The target is a DUF4258 domain-containing protein from a Candidatus Woesearchaeota archaeon.

Target sequence: MKVPWNIHSVTLSATKHFAIDYMRPWSWDFNDLREAIARAYKITKEGKEKYEIYVQKRGYKKIIAAYYDTEKQLLCITGSQGGKRT

Starting nanobody, numbered sequentially along the chain: QVQLQESGGGLVQAGGSLRLSCAASGQTSSVDLYGWFRQAPGKEREFVALIITRSGGTYYADSVQGRFTISRDNAETTVYLQMNSLKPEDTAVYYCAAERLLTESRRYGDDYWGQGTQVTVSS

The two are predicted to dock like this:
């Protein structure tokens, strides 16, 4: 799984939508977010700077829509449950 | 301080198209993203689309993916939402928002909202 970031050092950022609608109900802080992404079982590139990050936590698979560009921040945009998108 | 002014709402028949505009003014250099949200009567406000200011990257809610397009005029701080193949379920007040991103060091931040523009899709 080749990604342009080092998960242990990259700056994580989040939209307010992701923080309120996904991290809060999941009871995640940014440390939890970093750990979940570090343990991702699948990452797909969906465009030039867009990624889908597939994680498994607390009994359910989750998908994090993320953005990464030359500013070297991994931005978490929105989430969903895995296996039913497209 | 960022001020947002939406326009372009109205009544449209199902299957039709509409383009919303959001004019941004003030201290817009601090804005990391612009977004569109919507709220139907009696429902929670929901995310529709966003655009990242530095790169132009876009993201959409599943319910609008493939039908709506967010874009931005680089010469002006105007954000657009092109809405195609409209459905009665898209009926809502649409809000433009401007945000600064949250990070490990900045756990809160100001966001700015327009007053909203009504979109009504008749069947």

None of these binders has been made or assayed; all structures and binding effects are predictions.

## Candidate 1

L101W/E104Y, in CDR3 of the starting nanobody, leaves predicted binding about the same. L101 lies against target S13, T15 and L75, and tryptophan trades T15 for Q73. Y104 still touches target F30 but cannot form the glutamate's salt bridge to R34. A new salt bridge between binder R45 and target D21 may compensate. The starting design remains the template, the best design so far.

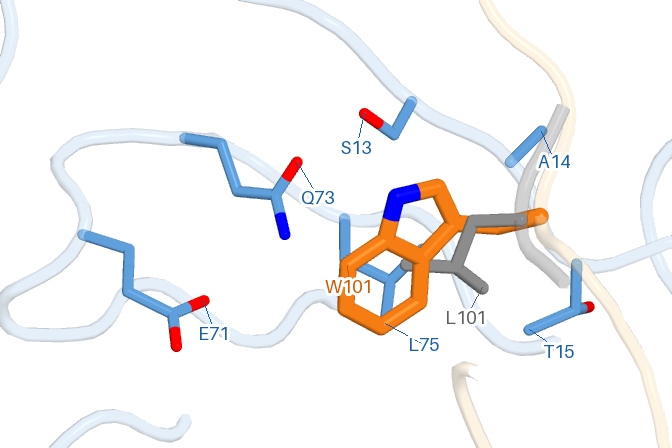
L101W beside target S13, T15, Q73 and L75, with the old side chain gray, the new one orange and target residues blue. The close-ups each come from a single predicted structure, whose polar contacts are dashed; the discussion ignores those that don't recur across predictions.

## Candidate 2

L101P/D110R is expected to enhance affinity. Proline keeps only the contact with target L75, while binder E99 gains one with target T15. Position 110 makes no lasting contact before or after. Proline may stiffen CDR3 in a useful shape, although the charge reversal could also contribute. This candidate becomes the template.

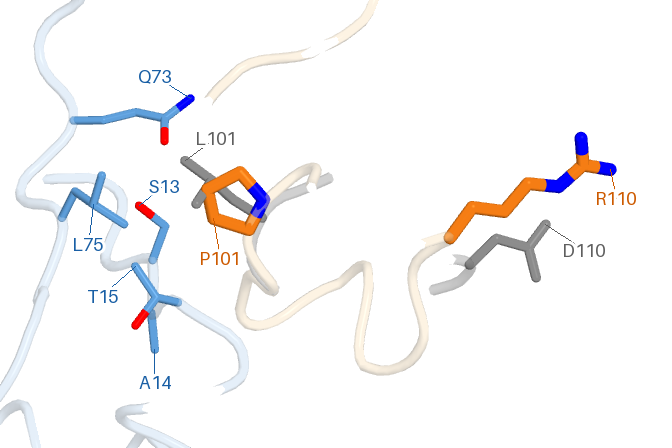
L101P/D110R, shown with target S13, T15 and L75.

## Candidate 3

With L33W/L50V, computed binding goes down sharply. In the template, L33 of CDR1 rests against target T15, and L50 of CDR2 against target I77. The variant cannot be placed reliably on the target, so its contacts are unknown. Tryptophan may crowd one site while the shorter valine underfills the other. Neither is kept.

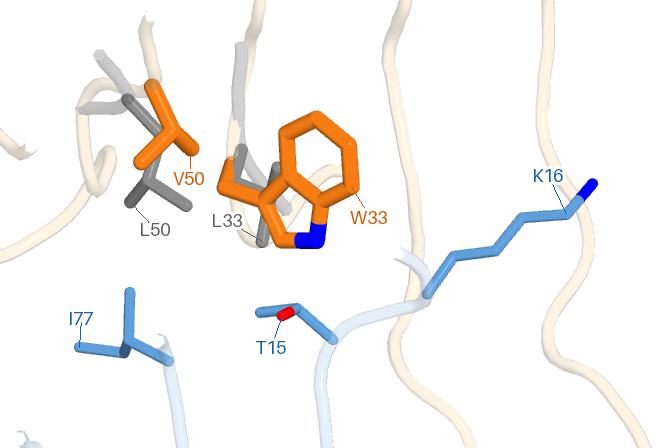
L33W/L50V near target T15, K16 and I77.

## Candidate 4

T103E/E104Y is predicted to bind worse. Position 103 shifts from target S13 to T11, and Y104 again keeps F30 but gives up the R34 salt bridge. Binder Y59 also loses its hydrogen bond to the backbone of target A66. Because E104Y is tolerated in candidate 1, the missing salt bridge is probably not the whole explanation. The template stays.

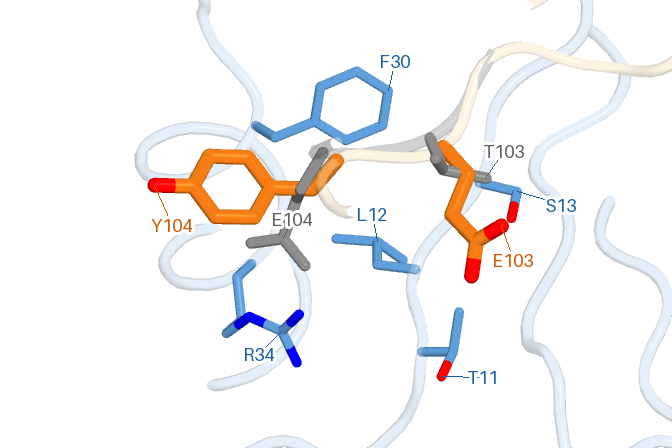
T103E/E104Y with target T11, S13, F30 and R34.

## Candidate 5

R54D/D111T is expected to reduce affinity. In CDR2, R54 pairs with target D69, and aspartate replaces that attraction with neighboring negative charges. In CDR3, T111 still touches target K16 but loses the salt bridge to it. These electrostatic costs appear to outweigh new hydrogen bonds between binder E104 and target L12. Both substitutions are dropped.

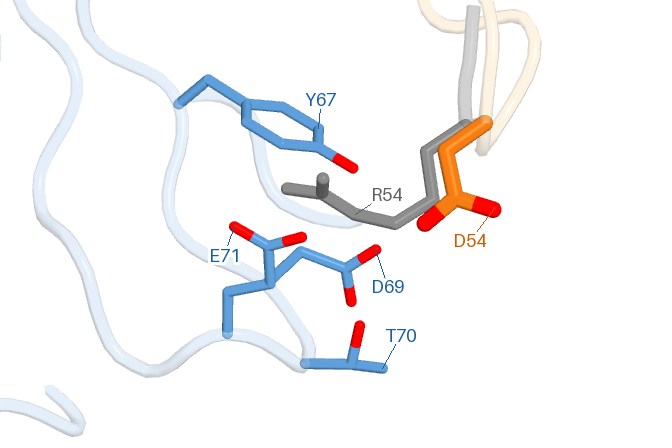
R54D beside target Y67, D69 and E71.

## Candidate 6

Computed binding is essentially unchanged by S55G/R107Q. Glycine gives up most of the serine's contact with target Y67, but the backbone of binder R54 gains a hydrogen bond to that tyrosine, possibly making up the difference. Q107 lies against target F30 as the arginine does, suggesting that this contact needs no charge. The template is retained.

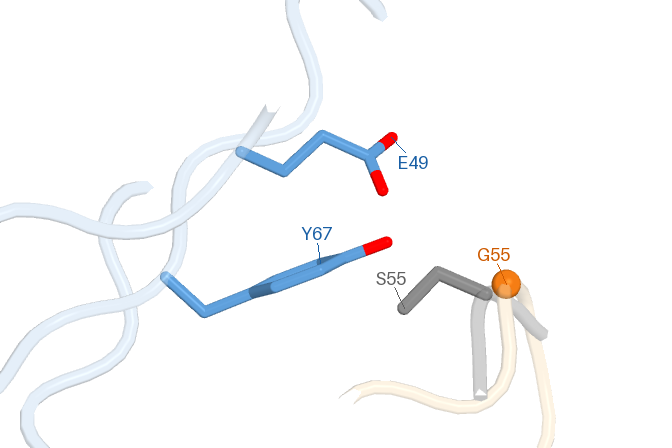
S55G near target E49 and Y67.

## Candidate 7

L50M/E99W is expected to be a much weaker binder. In the template, L50 meets target I77, while E99 fits against target T15 and K16 and hydrogen-bonds to the K16 backbone. No dependable bound arrangement emerges for the variant. Methionine is the milder change, so replacing a hydrogen-bond acceptor with a bulky ring is the likelier cause. Neither is carried forward.

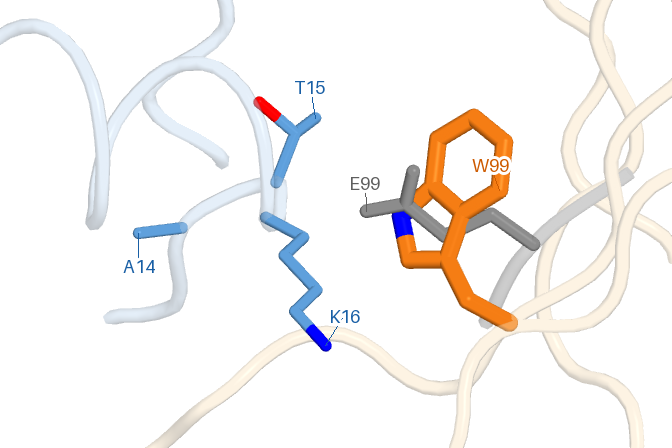
E99W beside target A14, T15 and K16.

## Candidate 8

I52N/E99R is predicted to bind far worse. Again the model leaves the binding position uncertain. Asparagine puts a polar amide where I52 touches the ring of target Y67, and arginine would bring positive charge toward target K16. Like tryptophan, arginine cannot stand in for glutamate as an acceptor, which may be the shared problem. The template stands.

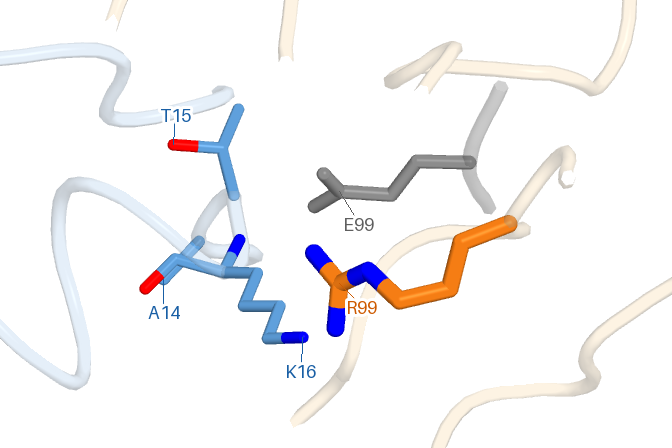
E99R with target A14, T15 and K16.

## Candidate 9

For S55T/P101K, computed binding goes down. Yet T55 adds a hydrogen bond to target Y67, and K101 keeps target L75 while reaching S13, hydrogen-bonding to Q73 and forming a salt bridge with E71. Binder E99 loses target T15, but otherwise the contacts do not explain the decline. Removing proline may loosen the loop. The pair is discarded.

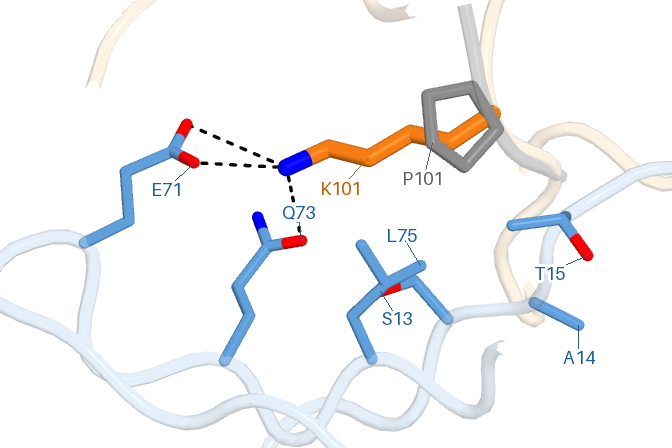
P101K among target S13, E71, Q73 and L75.

## Candidate 10

Y59E/E104Y is expected to reduce affinity greatly. Y59 in CDR2 spans target K50, A65, A66 and I77 and hydrogen-bonds to the A66 backbone, while E104 meets target F30 and R34. The variant has no trustworthy modelled complex. Since the other E104Y candidates fare less badly, suspicion falls on placing a carboxylate against the largely nonpolar patch that tyrosine covers. The template is unchanged.

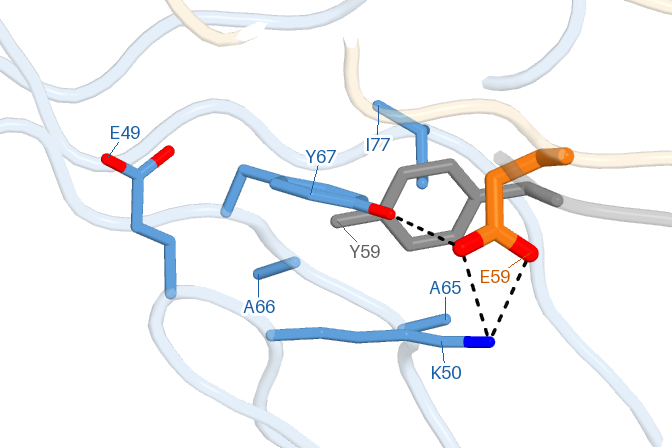
Y59E beside target K50, A65, A66 and I77.

## Candidate 11

L33I/S105G is expected to be a stronger binder. I33 only grazes target T15 and L75, and position 105 stays off the target. The gains appear next door: binder T103 hydrogen-bonds to target S13, and E104 to the backbone of target L12, although Y59 loses its bond to target A66. Glycine may let CDR3 settle along the target strand, but its effect cannot be separated from that of L33I. This is the new template.

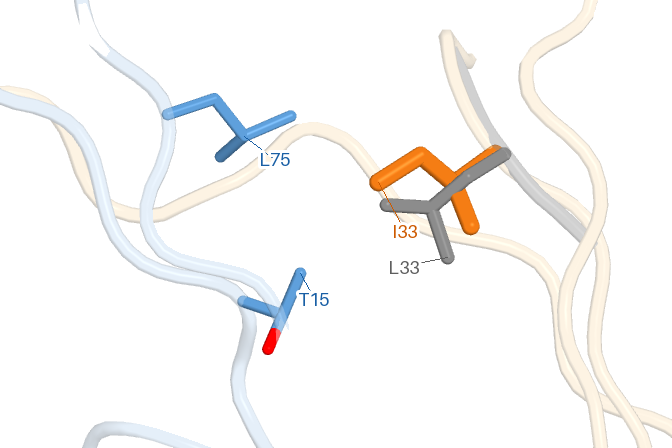
L33I near target T15 and L75.

## Candidate 12

L50F/L102S is predicted to bind about as well as the template. Phenylalanine extends the contact with target I77 to T15 and H17. Serine loses the leucine's contact with target F30 but preserves the backbone hydrogen bond to A14, which needs no particular side chain. The gain and loss may cancel, and neither substitution is adopted.

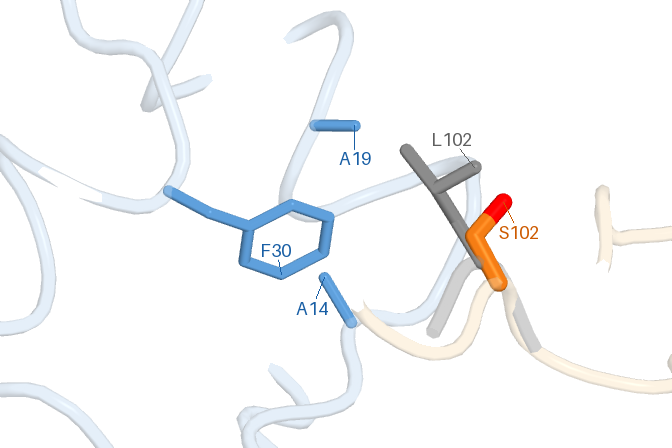
L102S with target A14, A19 and F30.

## Candidate 13

With P101T/E104D, computed binding falls steeply. T101 still touches target L75. D104 keeps target F30 and the backbone pairing with L12, but loses the R34 salt bridge and the glutamate's other interactions with L12. Aspartate has the same charge and apparently too little reach, and losing proline may add to the cost. The template stays.

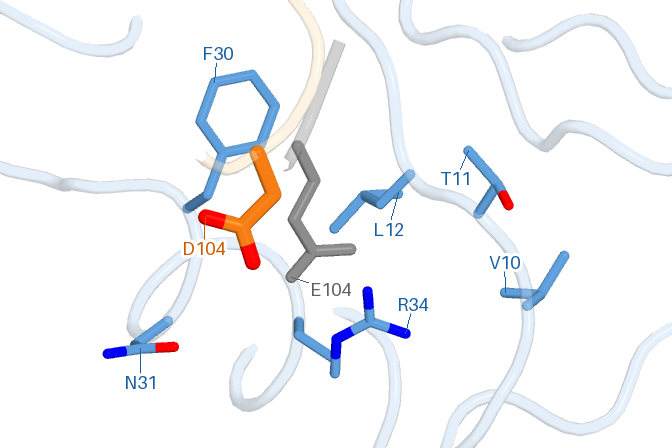
E104D beside target L12, F30 and R34.

## Candidate 14

T103L/D111Y has little effect on predicted affinity. Leucine exchanges a hydrogen bond to target S13 for nonpolar contact with S13 and Q73. Tyrosine lies against target K16 without the salt bridge. That ion pair therefore seems replaceable, which points toward R54D as the larger cost in candidate 5. The template is kept.

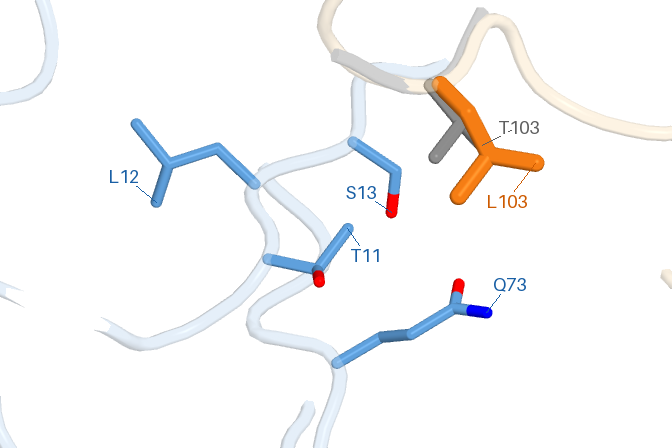
T103L near target T11, S13 and Q73.

## Candidate 15

L50W/R54N is expected to be a weaker binder. Tryptophan keeps target I77 and adds T15. N54 hydrogen-bonds to target E71 but forfeits the salt bridge with D69. A neutral amide probably suits this acidic loop less well than arginine, though the large ring at 50 may also fit imperfectly. Both are set aside.

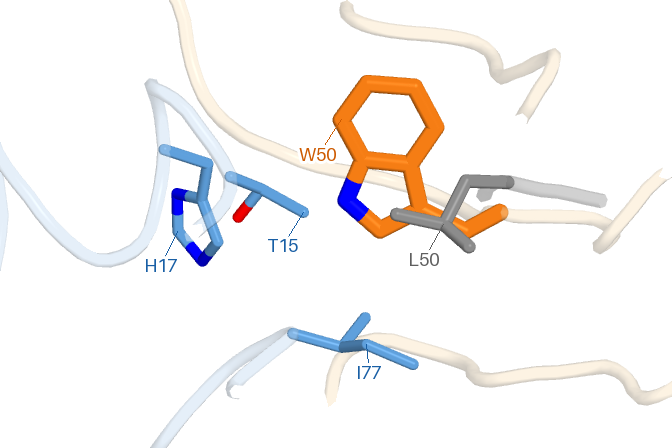
L50W with target T15, H17 and I77.

## Candidate 16

R54V/L102P is predicted to bind much worse. Valine loses target E71 and makes only glancing contact with D69. P102 keeps the backbone bond to target A14 and gains one to S13, but leaves F30, while binder T103 and E104 give up hydrogen bonds to target S13 and L12. L102S also loses F30 without overall harm, so the missing arginine or a loop distorted by proline is the more plausible cause. The template holds.

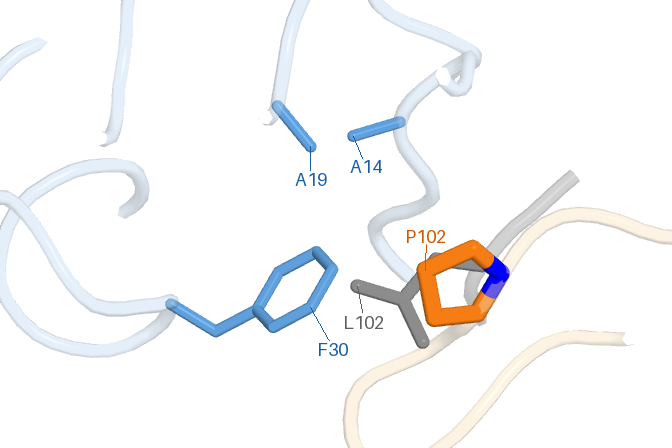
L102P beside target A14, A19 and F30.

## Candidate 17

Y108T/G109P is expected to enhance affinity. Neither CDR3 position has a persistent target contact before or after. Binder L102 gains contact with target K16, and T103 loses its hydrogen bond to target S13, an exchange that hardly accounts for the result. Replacing flexible glycine with proline may help organize the loop. This candidate becomes the template.

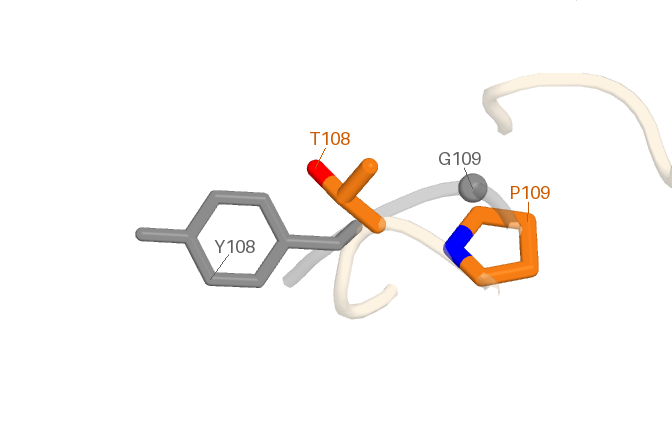
Y108T/G109P, with no target residue close enough to be drawn.

## Candidate 18

I52Y/S55R is expected to reduce affinity. Y52 keeps target Y67 and adds L75. R55 forms a salt bridge with target E49 but loses the serine's hydrogen bond to Y67. The added contacts do not explain the drop; two larger side chains may strain CDR2. Neither is retained.

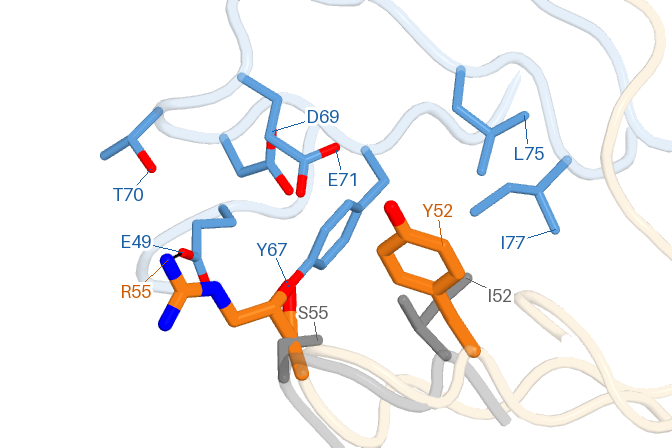
I52Y/S55R with target E49, Y67 and L75.

## What the predictions favor

The best design is candidate 17, which carries L33I/L101P/S105G/Y108T/G109P/D110R. It is predicted to bind far better than the starting nanobody, with moderate confidence in the modelled interface.

Final sequence: QVQLQESGGGLVQAGGSLRLSCAASGQTSSVDIYGWFRQAPGKEREFVALIITRSGGTYYADSVQGRFTISRDNAETTVYLQMNSLKPEDTAVYYCAAERPLTEGRRTPRDYWGQGTQVTVSS

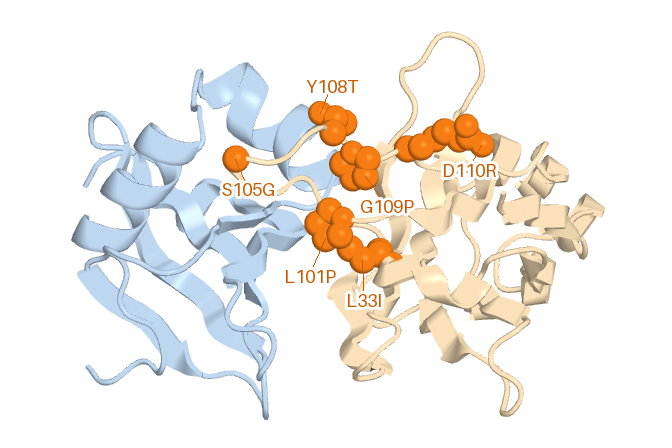
The final complex, with the target pale blue, the binder pale orange and side chains that differ from the start as orange spheres.

Because substitutions come in pairs, preferences at single positions are inferences. In CDR2, the predictions favor an aromatic Y59 over target K50, A65 and I77, and a positive R54 facing target D69 and E71. They also favor a hydrophobic residue at 50 against target I77, with compact I52 and a small residue at 55 beside target Y67. Framework F37 and F47 meet target H17 but are never varied.

In CDR3, the predictions favor an acceptor, E99, at the backbone of target K16, and proline at 101 against target L75. Binder L102 and E104 pair through their backbones with target A14 and L12, and glutamate at 104 has the length to reach target R34. Positions 103 and 111 appear more tolerant.

The changes to avoid are an acid at 59, loss of the positive charge at 54, bulky or basic residues at 99 and a shorter acid at 104. Extra contacts alone do not ensure better predicted binding. Every improvement here includes a proline or glycine in CDR3, suggesting that this target rewards a loop shaped to present the contacts it already has.